Q: What surface of this bacterial polyketide cyclase does the minibinder cover?
Target sequence: MTNYDLMSCWQIAAPREAVYRALGQPTDWPRWWLGLRRVEELGSCNERSNDQSNEHSNDRNHEQGTGRGYRYHWQSPLGYPLRFDIRVIRLYAPWLMVGQASGDVEGWGCWQLTEAAGGTLVRYRWRVRTTQPWMNLSAPLARPLFVWSHDAMMQSGAVGLSRWLQAPLGAGGCRR
Starting binder sequence: MKKLTKKQLKKIKKALENSPDPKEEAKILRKFIKKYLEENKNFPYTEEEKEFQKEVFKILEETINQ

A model of the two together, with the target as the first chain:
């Protein structure tokens, strides 16, 4: 069992609502996020007619879009694929999006958006464990490789979002 | 981007020192990363990514062959 708890931070010269809208459309991410091959939308609130539970009262207590699922097909900088589903479990527009991960990783990811001078500060926390045997069997040596790959993918996302929104990236990150 | 690559290479070398079986771990990594990079050889990796890939394989081969 190999666990990761990683934080990424972008500063981007765009209104927080524009950033929230872009990140909240995962099926568009492959158009701007290099390394992301495909995102497929899974079942969501649109399929609640097949679920006779009190899902409507739960939707009333949560932001629109909770319960949506997305299957991500990532291509890592070291060549290995990373395929996992994200189920949206919490939304507070325009500043918070939380998803539960399953598949090649298990855990959760959390986007937090803060207004900052000149734009938006984007924080992403990724707390997961890897589930593939080769990743876990090589974990002591593999850990810095997977951390590097994650950081490279997040940096690619920052550059891609900057181009998508036509908004410059600021200097620095969360830990600076 | 060089500082990110150099920093991670230092971490990989330190991970080798802390590994209970660095030869076996390196063999597993070589096998799978080589397989996947060959399957995706036409993917437009950045120059920094290509350099990192080369340095990773150098370290893995050194570890396996001692």
């Amino acid at each position: 069992m190999t666990n990761y708890d990683l934080m990424s931070c972008w500063q981007i010269a765009a209104p927080r609502e524009a950033v929230y809208r872009a990140l909240g459309q995962p099926t568009d991410w492959p158009r701007w996020w290099l390394g992301l091959r495909r995102v497929e939308e899974l079942g969501s609130c649109n399929e609640r007619s097949n679920d006779q539970s009190n899902e409507h009262s739960n939707d009333r207590n949560h932001e629109q879009g909770t319960g949506r699922g997305y299957r991500y097909h990532w291509q890592s900088p070291l060549g290995y694929p990373l395929r996992f589903d994200i189920r949206v479990i919490r939304l507070y527009a325009p500043w918070l999006m939380v998803g539960q991960a399953s598949g090649d990783v298990e855990g959760w990811g959390c986007w937090q958006l803060t207004e900052a001078a000149g734009g938006t500060l984007v924080r992403y926390r990724w707390r997961v464990r890897t589930t593939q045997p080769w990743m876990n069997l090589s974990a002591p040596l593999a850990r810095p490789l997977f951390v590097w790959s994650h950081d490279a993918m997040m940096q690619s996302g920052a550059v891609g979002l900057s181009r998508w929104l036509q908004a410059p990236l600021g200097a620095g990150g969360c830990r600076r | 981007m060089k500082k990110l690559t150099k920093k991670q290479l230092k971490k990989i070398k330190k991970a080798l020192e802390n590994s209970p079986d660095p030869k076996e771990e390196a063999k597993i990594l070589r096998k799978f990363i080589k397989k996947y990079l060959e399957e995706n050889k036409n993917f437009p990796y950045t120059e920094e990514e290509k350099e990192f890939q080369k340095e990773v394989f150098k370290i893995l081969e050194e570890t396996i062959n001692q």

A: A largely nonpolar patch, including the target's helical Leu141, Pro144, Leu145 and Trp148, nearby Trp134, and the stretch from Gln75 to Pro81. The binder lays three helices and a loop against it. Every structure and outcome here is predicted, and none is measured. Each candidate is compared with the reference, the best design so far.

Q: Can the Ile12Val candidate out-bind the starting design?

A: No, it is predicted to tie. In the binder's first helix, valine is one carbon smaller but still reaches target Pro144 and Leu145.

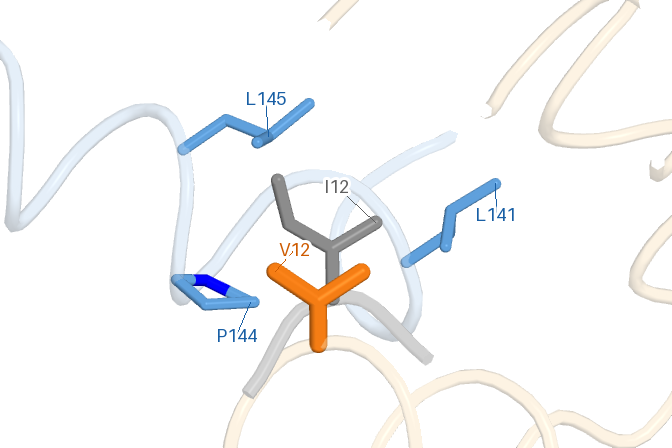
Ile12Val beside Leu141, Pro144 and Leu145, with the old side chain gray, the new one orange and target residues blue. Here and below, any dashes link polar atoms that lie close in one sampled model; the text goes by what most predictions agree on, which may be fewer bonds.

Q: Could Met1Gln/Pro22Ile give a tighter hold?

A: No, the modelled hold is far looser. Glutamine at the binder's tip loses methionine's contact with target Gln155. In the second helix, isoleucine meets target Leu141, which proline only grazed, but binder Pro20 leaves target Pro140. Neither edit can be blamed alone.

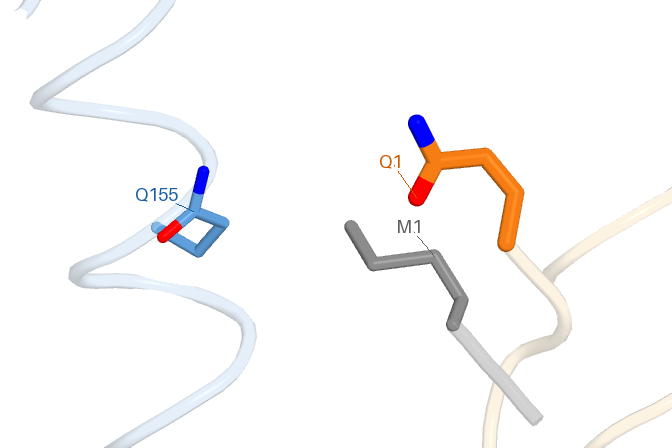
Met1Gln beside target Gln155.

Q: Gln8Tyr/Glu25Trp: good idea or bad idea?

A: Bad idea; predicted binding drops sharply. In the first helix, tyrosine adds target Pro144 and Val147 to glutamine's Trp148 contact. In the second, tryptophan loses glutamate's contact with target Ser138 and its hydrogen bond to the Leu141 backbone, possibly outweighing that gain.

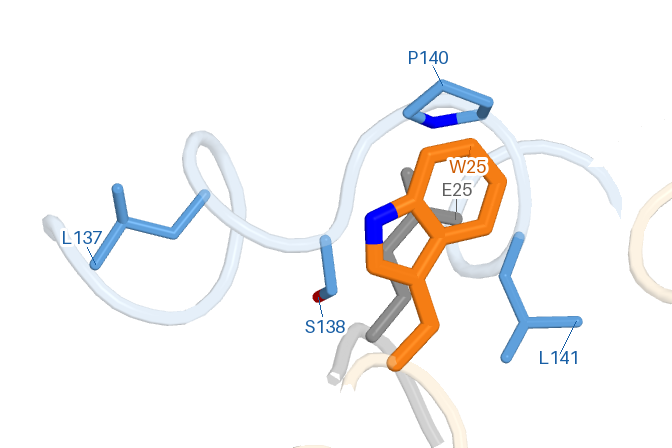
Glu25Trp beside target Leu137, Ser138, Pro140 and Leu141.

Q: Can Met1Phe/Phe52Leu out-bind the reference?

A: No, it falls short in the prediction. Position 1 loses target Gln155. In the third helix, leucine keeps target Leu78 and Trp148 but misses Leu145, which the ring reached. Either edit could be responsible.

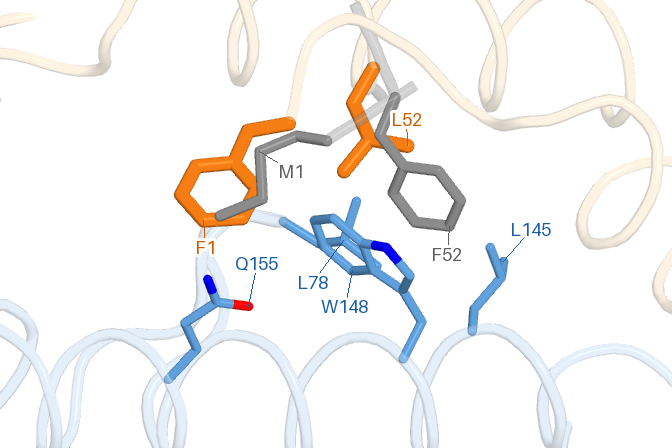
Phe52Leu and Met1Phe with target Leu78, Leu145, Trp148 and Gln155.

Q: Could Ala26Trp/Gln53Val tighten the grip?

A: No, it is predicted to be far looser, though the binder's placement is too uncertain to read new contacts. Tryptophan adds bulk where the second helix skimmed target Leu141, and valine cannot make the third-helix glutamine's hydrogen bond to the target's Pro77 backbone. Either might hurt.

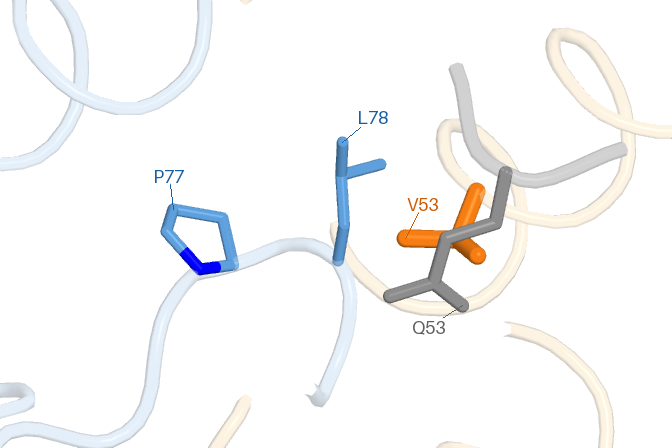
Gln53Val beside target Pro77 and Leu78.

Q: Is Gln8Asn a good idea for binding?

A: No, computed affinity falls steeply. The shorter amide still touches target Trp148, so local contacts explain little. Farther off, binder Pro20 leaves target Pro140, and binder Tyr45 loses its hydrogen bond to target Gln75.

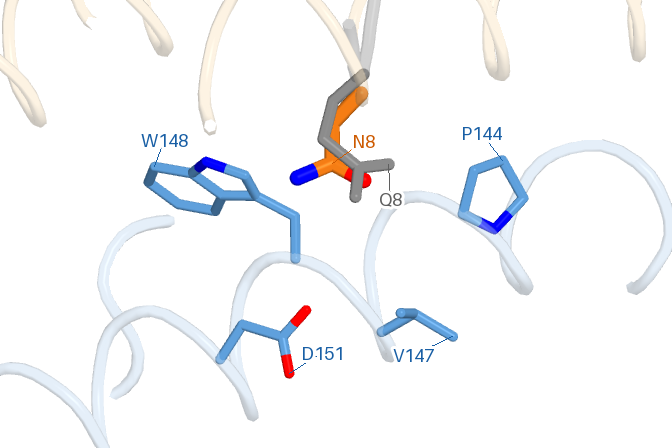
Gln8Asn beside target Pro144, Val147, Trp148 and Asp151.

Q: Can Ile28Lys/Glu49Gln beat the reference?

A: Yes, it is predicted to, and becomes the new reference. In the second helix, lysine gives up isoleucine's packing against target Trp134, Leu137 and Ser138, only brushing Leu137. In the third, neutral glutamine keeps target Pro77 and adds Trp148. Binder Thr5 gains a hydrogen bond to Trp148, while binder Leu4 shifts from that ring to target Asp151. Removing a charge near Trp148 may help, but the edits' shares are unknown.

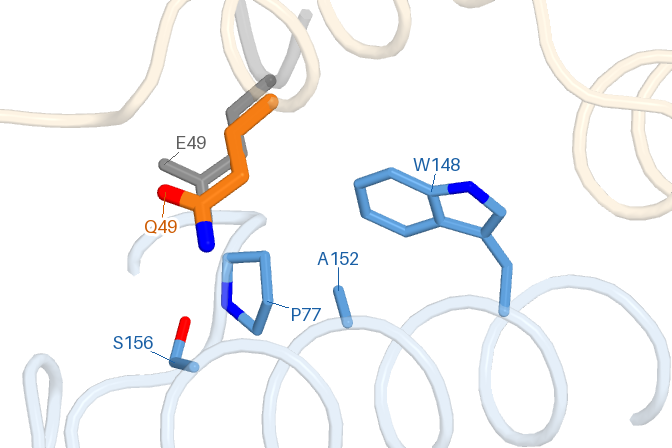
Glu49Gln beside target Pro77, Trp148, Ala152 and Ser156.

Q: Could Leu4Asn give a firmer hold?

A: Yes, the modelled hold is firmer, and this edit is carried forward too. Leucine, early in the first helix, pressed a greasy side chain against the target's charged Asp151. Asparagine hydrogen-bonds to it instead, probably a better chemical match.

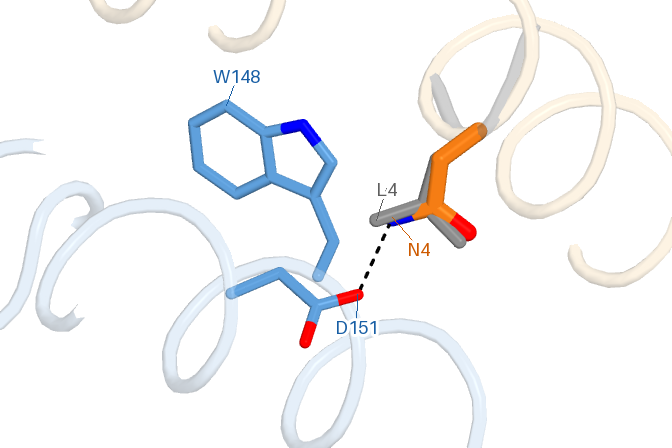
Leu4Asn beside target Trp148 and Asp151.

Q: Phe52Tyr: good or bad for binding?

A: Neither, really; predicted binding holds steady. The ring stays against target Leu78 and Trp148, and losing Leu145 carries no evident net cost.

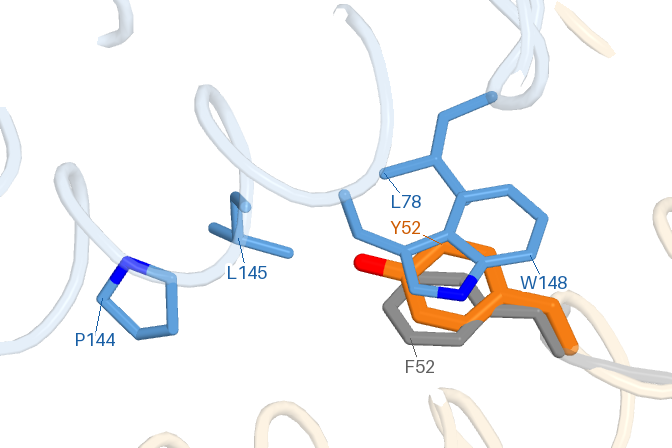
Phe52Tyr beside target Leu78, Pro144, Leu145 and Trp148.

Q: Can Tyr45Thr/Glu48Ile outdo the reference?

A: No, it is expected to bind less well. In the binder's loop, threonine loses tyrosine's hydrogen bond to target Gln75 and its packing against Pro77. Position 48, in the third helix, hardly meets the target either way, so the missing tyrosine is the likelier, though unproven, cause.

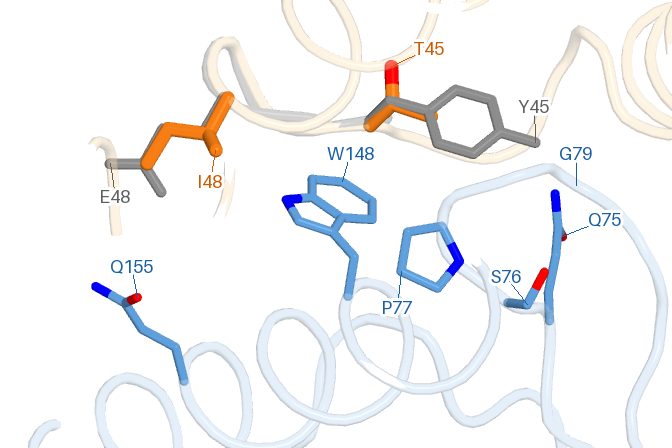
Tyr45Thr and Glu48Ile with target Gln75, Pro77, Trp148 and Gln155.

Q: Could Ile12Val tighten the current reference's hold?

A: No, the computed hold stays similar. Isoleucine now touches target Leu141 as well as Pro144 and Leu145, and valine preserves that nonpolar fit.

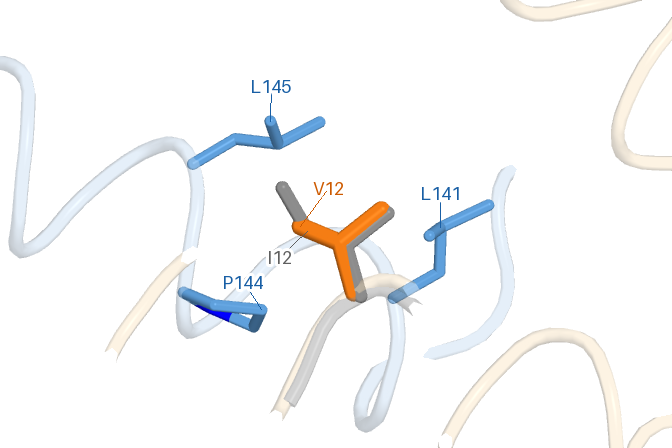
Ile12Val beside target Leu141, Pro144 and Leu145.

Q: Is Gln8Asn a good idea in this background?

A: No, predicted binding drops sharply again. Glutamine now spans target Pro144, Val147 and Trp148, whereas asparagine reaches only Trp148. Binder Glu25 also loses its hydrogen bond to target Ser138. Glutamine's extra length may help seat the binder.

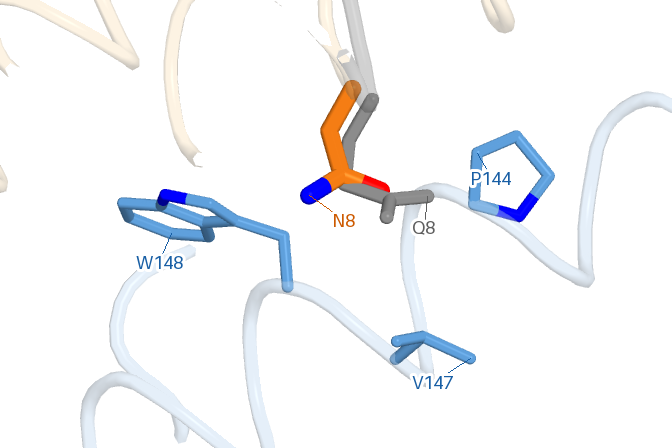
Gln8Asn beside target Pro144, Val147 and Trp148.

Q: Can Asn40Ala out-bind the reference?

A: No, the prediction is a tie. This loop asparagine hydrogen-bonds to target Arg37 and the Gly79 backbone and touches Gln75, while alanine scarcely reaches them. Perhaps water satisfies those polar groups equally well.

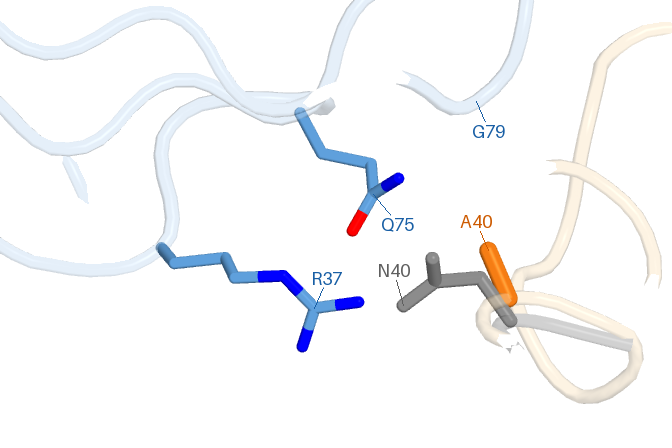
Asn40Ala beside target Arg37, Gln75 and Gly79.

Q: Could Phe43Leu strengthen the hold?

A: No, the modelled hold is much the same. Leucine keeps target Gln75 but loses Leu34 and Gly35. Its loop neighbor, binder Pro44, picks up target Leu34, which may compensate.

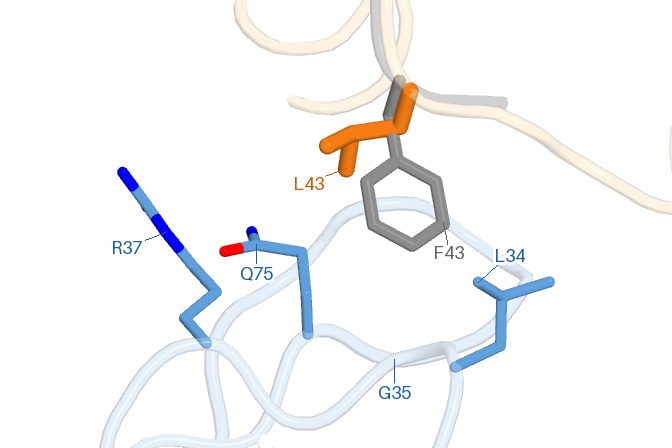
Phe43Leu beside target Leu34, Gly35, Arg37 and Gln75.

Q: Phe52Leu alone: good idea or bad?

A: Bad; predicted affinity plunges. Leucine keeps only target Trp148, losing Leu78 and Leu145, and the hydrogen bonds from binder Asn4 and Thr5 disappear. Since tyrosine is tolerated, a broad aromatic ring seems to be what matters.

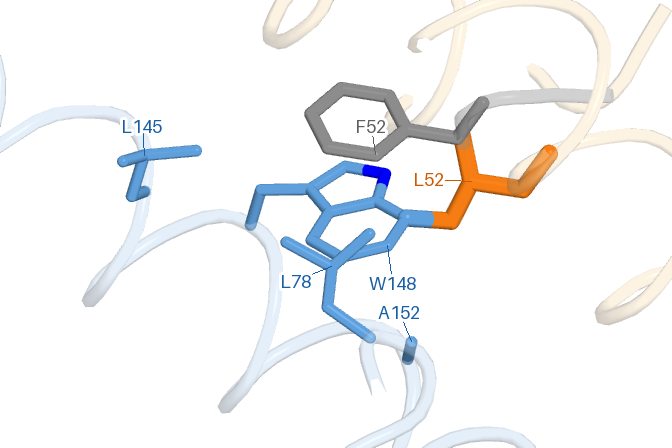
Phe52Leu beside target Leu78, Leu145, Trp148 and Ala152.

Q: Can Lys11Ala surpass the reference?

A: No, they are predicted to be level. Alanine in the first helix still touches target Pro144, suggesting that lysine's length and charge add little.

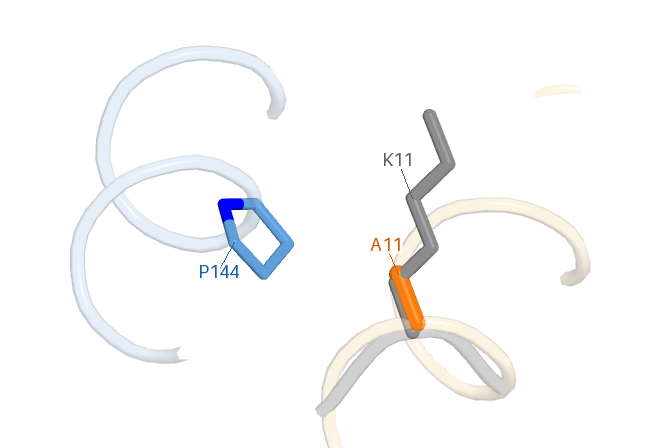
Lys11Ala beside target Pro144.

Q: Could Ile12Ala/Phe32Val give a tighter hold?

A: No, the expected hold is far looser. Alanine keeps target Pro144 but loses Leu141 and Leu145. In the second helix, valine keeps target Trp134 but loses Tyr80 and Met135. Binder Glu25 also loses contacts. Shrinking both side chains probably leaves gaps, though their separate costs are unknown.

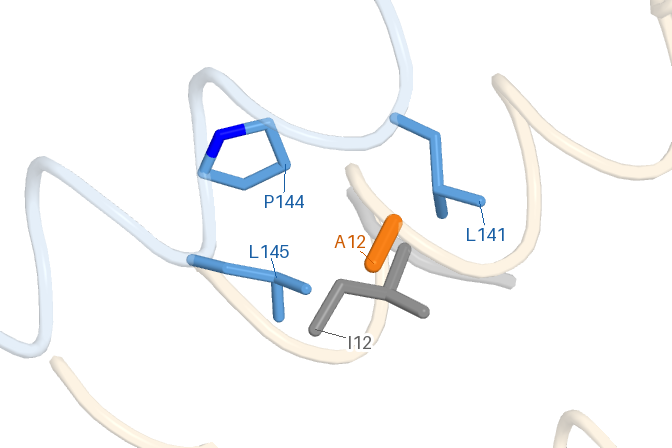
Ile12Ala beside target Leu141, Pro144 and Leu145.

Q: Which design is best overall?

A: The one carrying Leu4Asn/Ile28Lys/Glu49Gln, which has a confidently modelled interface and far better predicted binding than the start.
Final binder sequence: MKKNTKKQLKKIKKALENSPDPKEEAKKLRKFIKKYLEENKNFPYTEEQKEFQKEVFKILEETINQ

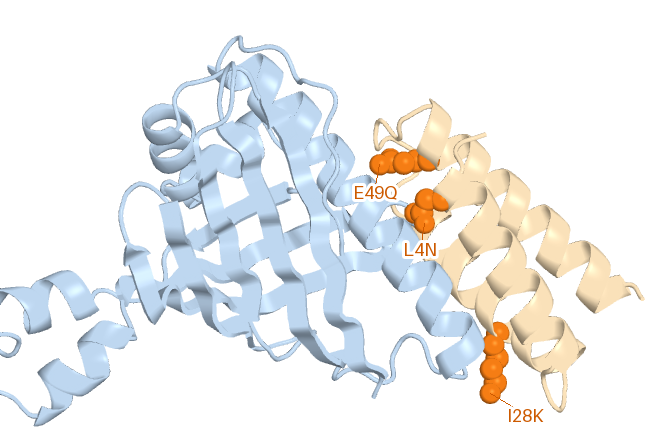
The whole final complex, with the target pale blue, the binder pale orange and the changed side chains as orange spheres.

Q: What does this target want from a binder?

A: The predictions favor an aromatic ring at binder position 52 against target Leu78 and Trp148, glutamine at 8 along target Pro144, Val147 and Trp148, and asparagine at 4 to hydrogen-bond with target Asp151. Isoleucine or valine serves at 12, against target Leu141 and Leu145.

With less certainty, since the evidence comes from paired edits, they favor Lys28 together with Gln49, and keeping binder Glu25, Phe32, Tyr45 and Gln53. Binder positions 11, 40 and 43 each tolerate a smaller side chain. The predictions argue against shortening Gln8, replacing the ring at 52 with leucine, or shrinking 12 and 32 together.